Q: What is the target, and where does the binder sit? These are the starting sequences.

Target: MEIQLYDLYKKLLSYFGKQNWWPAEDKFEVVVGAILTQNTAWRNVEKSIKKLKEENLLSLEGILDTEKWRLKNLIRSSGFYNQKADRLKNFVEYIDRNYKGDIDLFLNRQTEKVREELLSIKGIGFETADSILLYAGDHPIFVVDAYTKRLCKRLPLEGIDCDNYEEIRRKFERELKREIKNRTKLIEIYKEFHALIVKLAKTYCKKKPICEGCPLGKNCSFRIF

Binder: QPQFDLSDLDDDDDIDALADSLQQLQDEQDQAFAGRSDPENQQQNDQLDDQFDRIEERLAQRDFDDDEKEDLLQLLNDYVSALYAAKQQ

Predicted starting complex, target first:
Amino acid sequence: MEIQLYDLYKKLLSYFGKQNWWPAEDKFEVVVGAILTQNTAWRNVEKSIKKLKEENLLSLEGILDTEKWRLKNLIRSSGFYNQKADRLKNFVEYIDRNYKGDIDLFLNRQTEKVREELLSIKGIGFETADSILLYAGDHPIFVVDAYTKRLCKRLPLEGIDCDNYEEIRRKFERELKREIKNRTKLIEIYKEFHALIVKLAKTYCKKKPICEGCPLGKNCSFRIF
Amino acid sequence: QPQFDLSDLDDDDDIDALADSLQQLQDEQDQAFAGRSDPENQQQNDQLDDQFDRIEERLAQRDFDDDEKEDLLQLLNDYVSALYAAKQQ
Repeated sequence: MEIQLYDLYKKLLSYFGKQNWWPAEDKFEVVVGAILTQNTAWRNVEKSIKKLKEENLLSLEGILDTEKWRLKNLIRSSGFYNQKADRLKNFVEYIDRNYKGDIDLFLNRQTEKVREELLSIKGIGFETADSILLYAGDHPIFVVDAYTKRLCKRLPLEGIDCDNYEEIRRKFERELKREIKNRTKLIEIYKEFHALIVKLAKTYCKKKPICEGCPLGKNCSFRIF
Repeated sequence: QPQFDLSDLDDDDDIDALADSLQQLQDEQDQAFAGRSDPENQQQNDQLDDQFDRIEERLAQRDFDDDEKEDLLQLLNDYVSALYAAKQQ
């Protein structure tokens, strides 16, 4: 019998507690963090964010006006820094050109329209776009990452392609919307569920999983002792 | 010239460690093309960036079977070979 996603959420929340993602001072810091964390441990992103703050460059105008070579040096600890500098520049140039540098004006629109524009920015894919929407914009959109895909394959979730980002996202959203009608509560659950899946993956559901003690127990077909 | 062994690329810590080691190669690329702004060098640098982008996209998957590890190894070896050829110019 396939586990219901809301029951899975409650089980993980009860076991691990609240994760309280995303640690940031404002929306723009969330955006920068989402771009920098691609293929990088969070501790390295924190170093880059600290350097940007020390130079007073952690702002849309700051990133827009800074030469690429300087930006690369400041974010070096995040790795892939040639690519990430371009992604940061592409984002801030898009907001400057189309929204007069006002990130709130950009984010405070219909979810589907904001998402389409984010995905049109070179270097911003599904996971990064949806992280910005959820954590910076408070849009009710579920974020799928590699850990979500791994979990979905191992349970398994039925009736979807567990390698397809959009099918996983829509299944999570559909099942959770069935249980939770309040928009604010739904957004909180999307944030917390995404974070709890990552916690599960880093604690138990690793590539070589540690199934002894895993809170999923008999709810998982992949479990190994 | 670095060599890669992906046989132990098993969890996220291994992937993160590999990503950290790639930072040094990107430093070498930037240094190799410093002051080489003519169109041919810029095109070569762009081609290296494209190769590095493919490596990044592959690492984002996080899970690798043996065939996928071999594909990643080929991408890494191709990048390193092209980088070191550029460094000798």

A: The target is an archaeal endonuclease, possibly one domain of it. The 89-residue helical minibinder covers a site combining the target's aromatic Phe80 and Tyr81, polar Asn39, and basic Lys72, Arg76, Arg150, Lys207 and Lys208. All structures and binding effects here come from computation, not measurement. Each round changes the best design so far, called the reference.

Q: Is the effect of D10W/F52S on affinity positive, negative, or null?

A: Strongly negative, as predicted. The binder's Asp10 forms a salt bridge with target Lys208, and its Phe52 rests against target Phe80. The variant has no reliable placement, but losing the charge pair, the aromatic contact or both may be responsible.

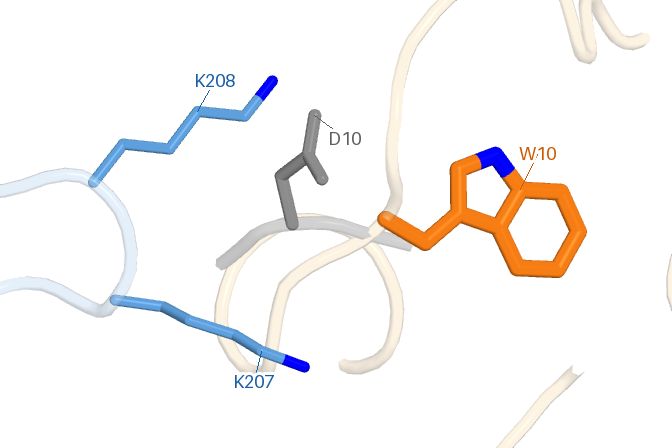
D10W beside target Lys207 and Lys208, with the old side chain gray, the new one orange and target residues blue. These views use one predicted model apiece and draw its polar contacts as dashes; only those that persist from model to model count as bonds in the text.

Q: How does D12E/A60E affect affinity?

A: Predicted affinity falls sharply. The binder's Asp12 engages target Tyr147 and Arg150, while its Ala60 backbone hydrogen-bonds to target Asn39. Longer side chains may not fit here, though the variant's pose is too uncertain to tell.

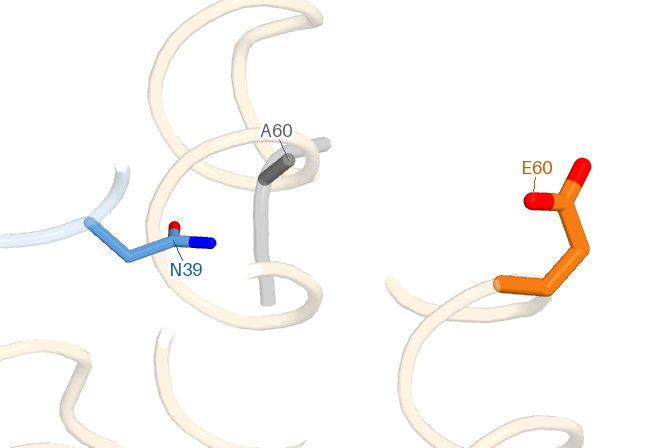
A60E laid onto the earlier design's pose, near target Asn39.

Q: Is A19I/F64L better, worse, or a tie?

A: Far better in the prediction, and it becomes the reference. The binder's Ala19 only grazes target Asn39 and Phe80, whereas isoleucine packs against both. Binder Leu64 keeps the backbone hydrogen bond to target Lys207. Filling space at position 19 is a plausible cause, but neither change is tested alone.

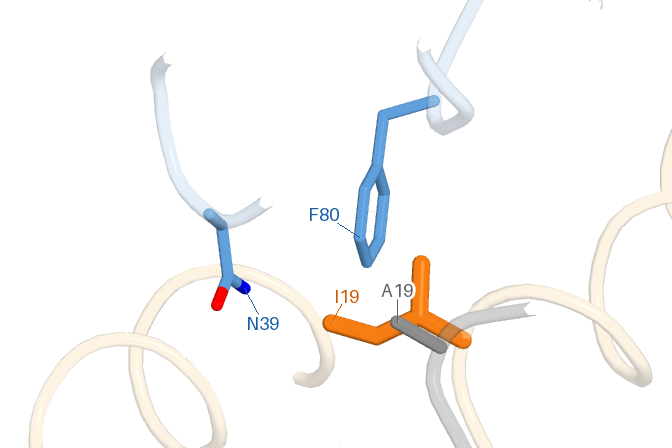
A19I with target Asn39 and Phe80.

Q: Is binding lost, kept, or gained with Q23G/L59Y?

A: Predicted binding declines. Binder Tyr59 packs more closely than leucine against target Asn39 and Phe80. However, binder Gly23 gives up glutamine's hydrogen bonds to target Arg76 and contact with Gly79, making only a backbone bond to Tyr81. Glycine may also loosen the second helix.

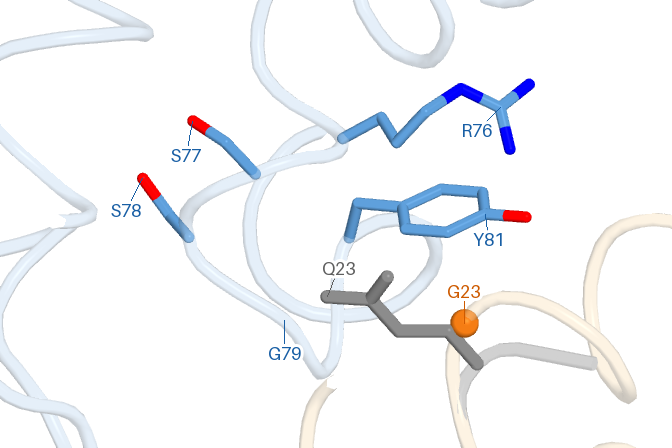
Q23G with target Arg76, Gly79 and Tyr81.

Q: Would L59R/R62L bind better or worse than the reference?

A: Much worse, as modelled. The binder's Leu59 lightly brushes target Asn39 and Phe80, and its loop residue Arg62 leans on target Ala146. A charge beside that phenylalanine may be costly, but no dependable pose emerges to support the idea.

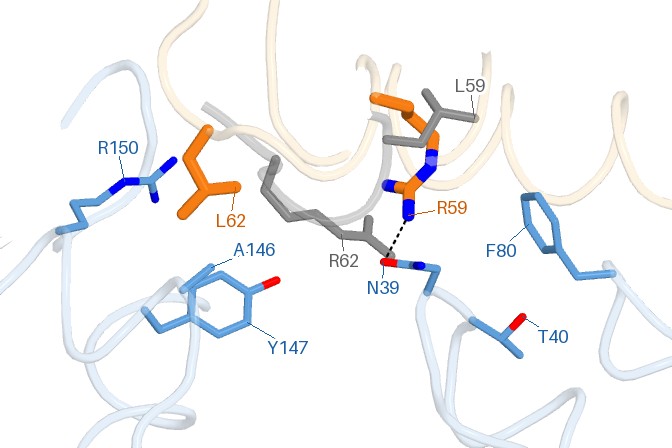
L59R/R62L with target Asn39, Phe80, Ala146 and Arg150.

Q: Is L9A/D16L positive, negative, or null for affinity?

A: The computed effect is strongly negative. Binder Leu9 scarcely reaches target Lys207, and binder Asp16 has no lasting partner. The variant cannot be placed with confidence, and these sparse contacts do not explain the loss.

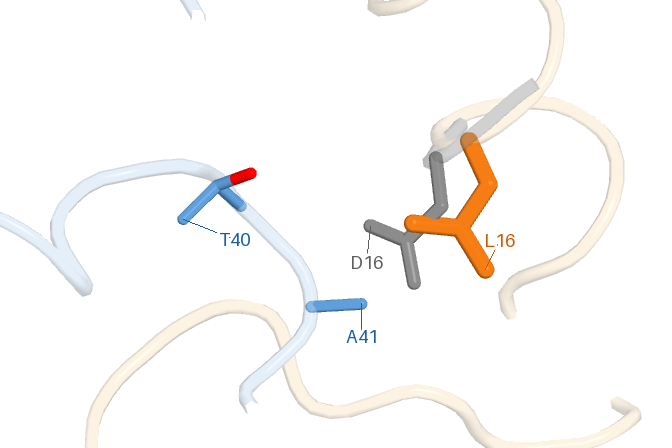
D16L with target Thr40 and Ala41.

Q: What does E56D/L59F do to affinity?

A: Expected affinity drops greatly. In the binder's third helix, Asp56 keeps the salt bridge to target Arg87, and Phe59 packs against target Asn39 and Phe80. Binder Ile19 loses those same two partners, so the ring may be displacing useful packing.

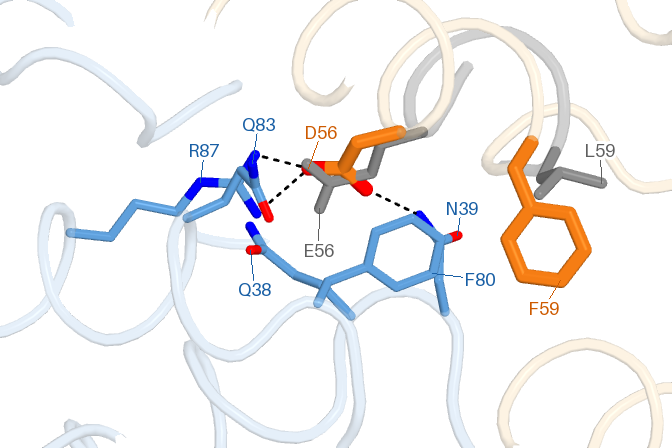
E56D/L59F with target Asn39, Phe80 and Arg87.

Q: How would you tag D30H/E57Q: better, worse, or tie?

A: Worse, by a large predicted margin. Binder Asp30 pairs with target Lys72 and hydrogen-bonds to Asn82, while histidine merely rests against Asn82. Binder position 57 has no stable contact either way, which makes the lost salt bridge the likelier cause.

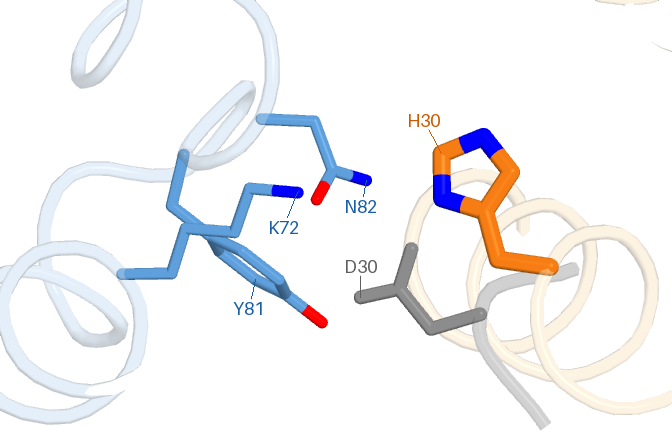
D30H with target Lys72, Tyr81 and Asn82.

Q: Does D20Y/Q61F lose, preserve, or gain binding?

A: Modelled binding declines steeply. The binder's Asp20 and Gln61 just skim target Asn44 and Ala146, respectively, and neither new ring finds a steady partner. Exposed hydrophobic surface may hurt, as may the loss of binder Asp30's bond to target Asn82.

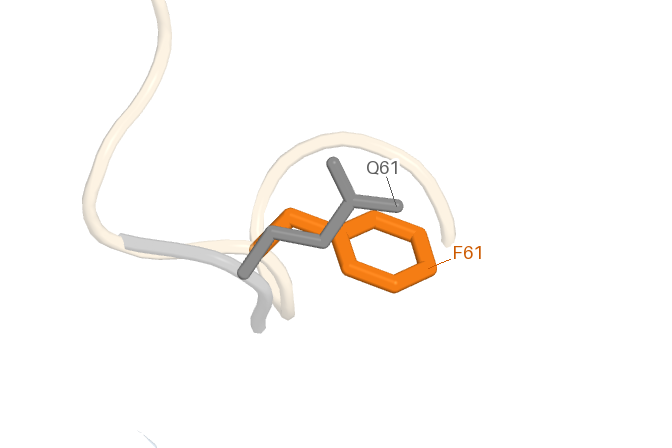
Q61F, with no target residue close enough to draw.

Q: Would D12Q bind better or worse than the reference?

A: Far worse, according to the prediction. Both side chains lie against target Tyr147, so packing does not explain it. Binder Asp12 pairs with target Arg150 in the starting design, suggesting that negative charge matters near this basic patch.

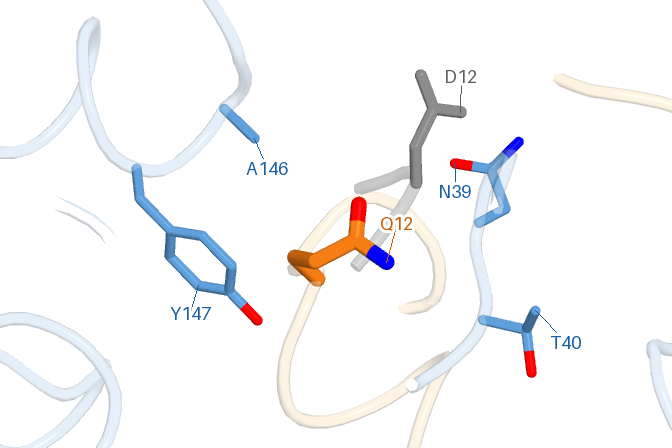
D12Q with the old binder laid onto the new pose, near target Ala146 and Tyr147.

Q: Is the effect of S7A/Q26E positive, negative, or null?

A: Positive for predicted affinity, so both changes carry forward. Binder position 7 makes no steady contact. Binder Glu26 keeps glutamine's packing against target Phe80 and Tyr81 and now hydrogen-bonds to both backbones, giving up Asn82 and Gln83. Carboxylates accept bonds well from backbone amides, which may help, though the changes are not separated.

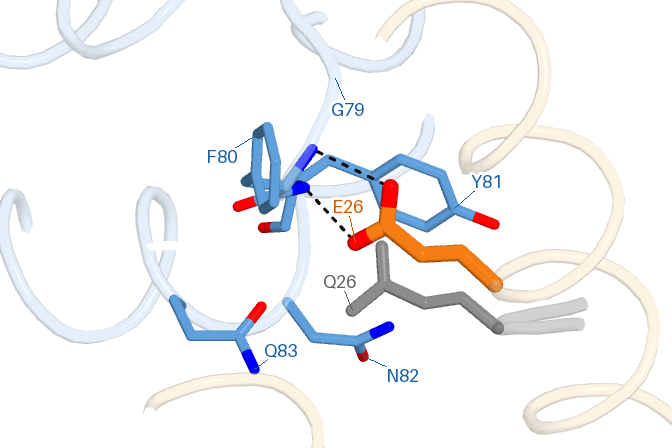
Q26E with target Phe80, Tyr81, Asn82 and Gln83.

Q: How does affinity respond to D12L/E26D?

A: Computed affinity decreases sharply, leaving no trustworthy pose. Leucine cannot reproduce binder Asp12's salt bridge to target Arg150. Aspartate keeps binder Glu26's charge but may be too short to reach the backbone of target Phe80 and Tyr81.

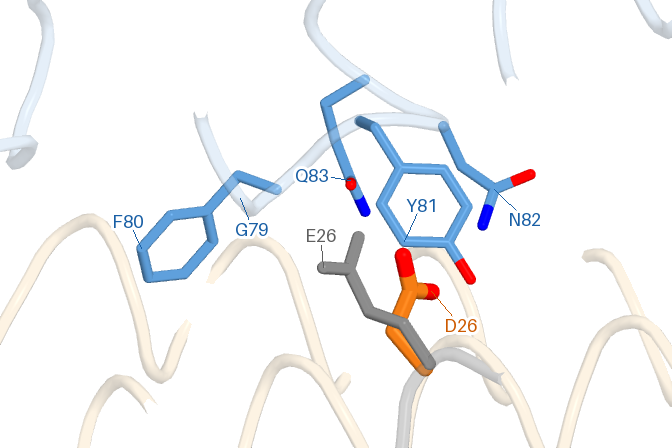
E26D laid onto the earlier design's pose, near target Phe80 and Tyr81.

Q: Better, worse, or tie for D20L/K69F?

A: Worse, as predicted. Replacing binder Lys69 removes a like charge near target Lys207, but neither new side chain holds a contact. The binder's Asp10 and Asp11 also leave target Lys208 as Asp10 shifts to target Arg150, a rearrangement that may offset any relief.

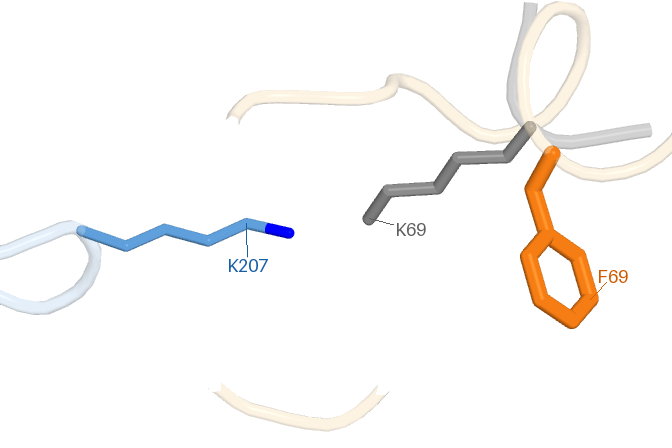
K69F with target Lys207.

Q: Is binding lost, kept, or gained with I19V/E26M?

A: Predicted binding falls heavily, and the pose is unresolved. Valine shortens binder Ile19, which touches target Asn39 and Phe80. Methionine lacks binder Glu26's carboxylate for bonding to the target backbone. Either could account for the loss.

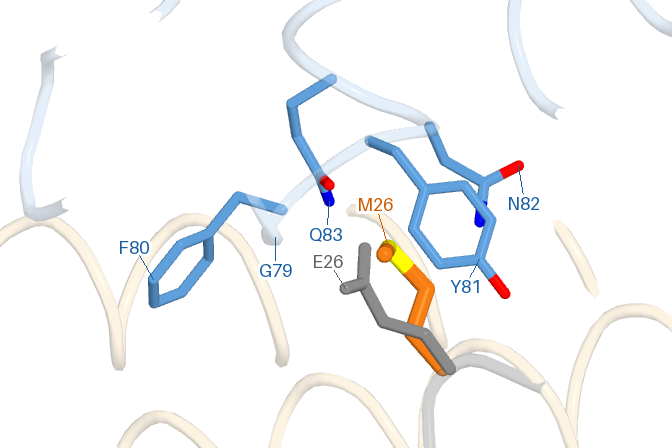
E26M laid onto the earlier design's pose, near target Phe80 and Tyr81.

Q: Would E56G bind better or worse than the reference?

A: Better, as modelled, and it becomes the new reference. Binder Gly56 retains the backbone hydrogen bond to target Asn39 but loses glutamate's contact with Phe80 and salt bridge to Arg87. Binder Glu26 adds a backbone bond to target Tyr81, while binder Ile19 loses target Phe80. The contacts do not readily explain the gain, though the salt bridge appears dispensable.

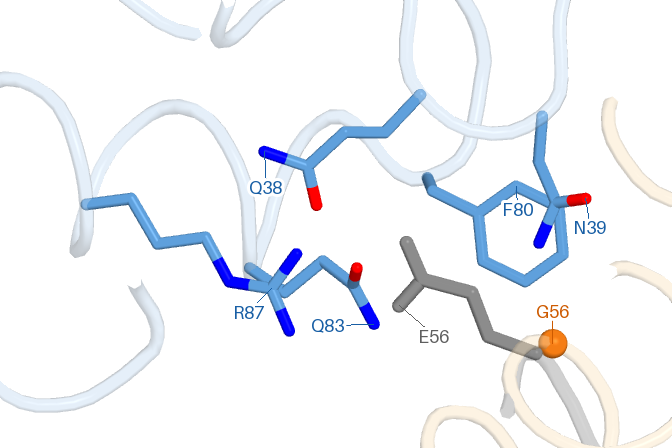
E56G with target Asn39, Phe80 and Arg87.

Q: Is Q23H/K69Q positive, negative, or null?

A: Positive in the prediction, and both changes are kept. Binder Gln23 lies against target Arg76, whereas histidine hydrogen-bonds to the target's Asn39 backbone and nestles against Thr40, Gly79 and Phe80. Binder Gln69 removes the positive charge near target Lys207 while staying polar. Closer fit, reduced repulsion or both may contribute.

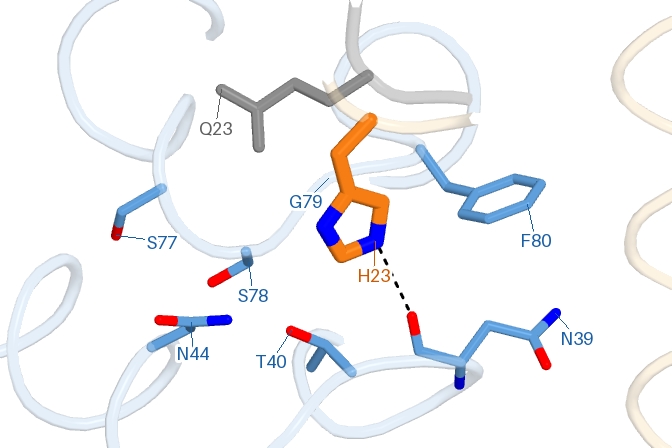
Q23H with target Asn39, Thr40, Gly79 and Phe80.

Q: What is the effect of R62E on affinity?

A: Predicted affinity decreases greatly. Binder Arg62 packs against target Ala146 and Tyr147. Glutamate instead pairs with target Arg150, and binder Asp63 switches from that arginine to target Lys153. The new acid seems to compete with its neighbour while sacrificing packing.

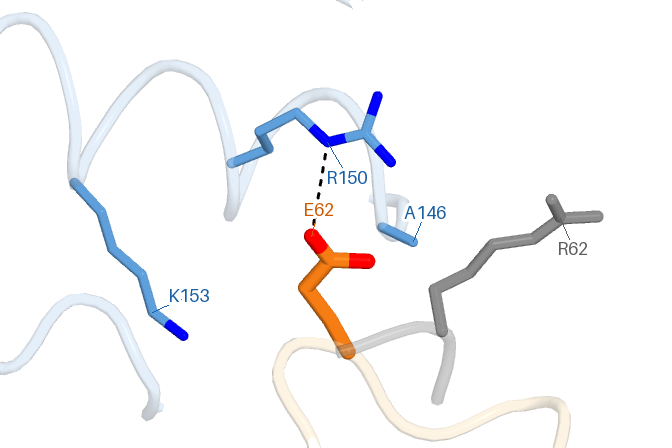
R62E with the old binder laid onto the new pose, near target Ala146, Arg150 and Lys153.

Q: Which design is best overall?

A: The one carrying S7A/A19I/Q23H/Q26E/E56G/F64L/K69Q, which is predicted to bind far better than the start and has a confidently modelled interface.

Its sequence: QPQFDLADLDDDDDIDALIDSLHQLEDEQDQAFAGRSDPENQQQNDQLDDQFDRIGERLAQRDLDDDEQEDLLQLLNDYVSALYAAKQQ

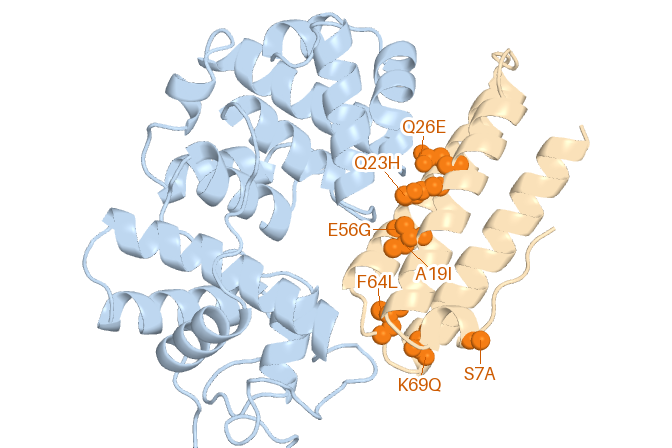
The final complex, with the target pale blue, the binder pale orange and side chains that differ from the start as orange spheres.

Q: What does this target want from a binder?

A: The predictions favor a second helix fitted closely to the target's Asn39 and Phe80 region, with isoleucine at binder position 19, histidine at 23 and glutamate at 26, although each arrives with a companion change. On the binder's third helix, Phe52 meets target Phe80, Asp49 and Asp53 bond to target Asn82 and Gln83, and glycine suffices at 56.

Around that centre, they favor binder acids facing target bases: Asp10 with Lys208, Asp12 and Asp63 with Arg150, Asp27 with Arg76, and Asp30 with Lys72 and Arg76. Binder position 62 suits arginine's long side chain, and 69 accommodates a neutral polar one.

The clearest things to avoid in the binder are neutralizing Asp12 and making position 62 acidic. Paired changes also argue, less directly, against larger residues at 59, shorter or nonpolar ones at 26, and hydrophobic replacements for polar residues at the rim.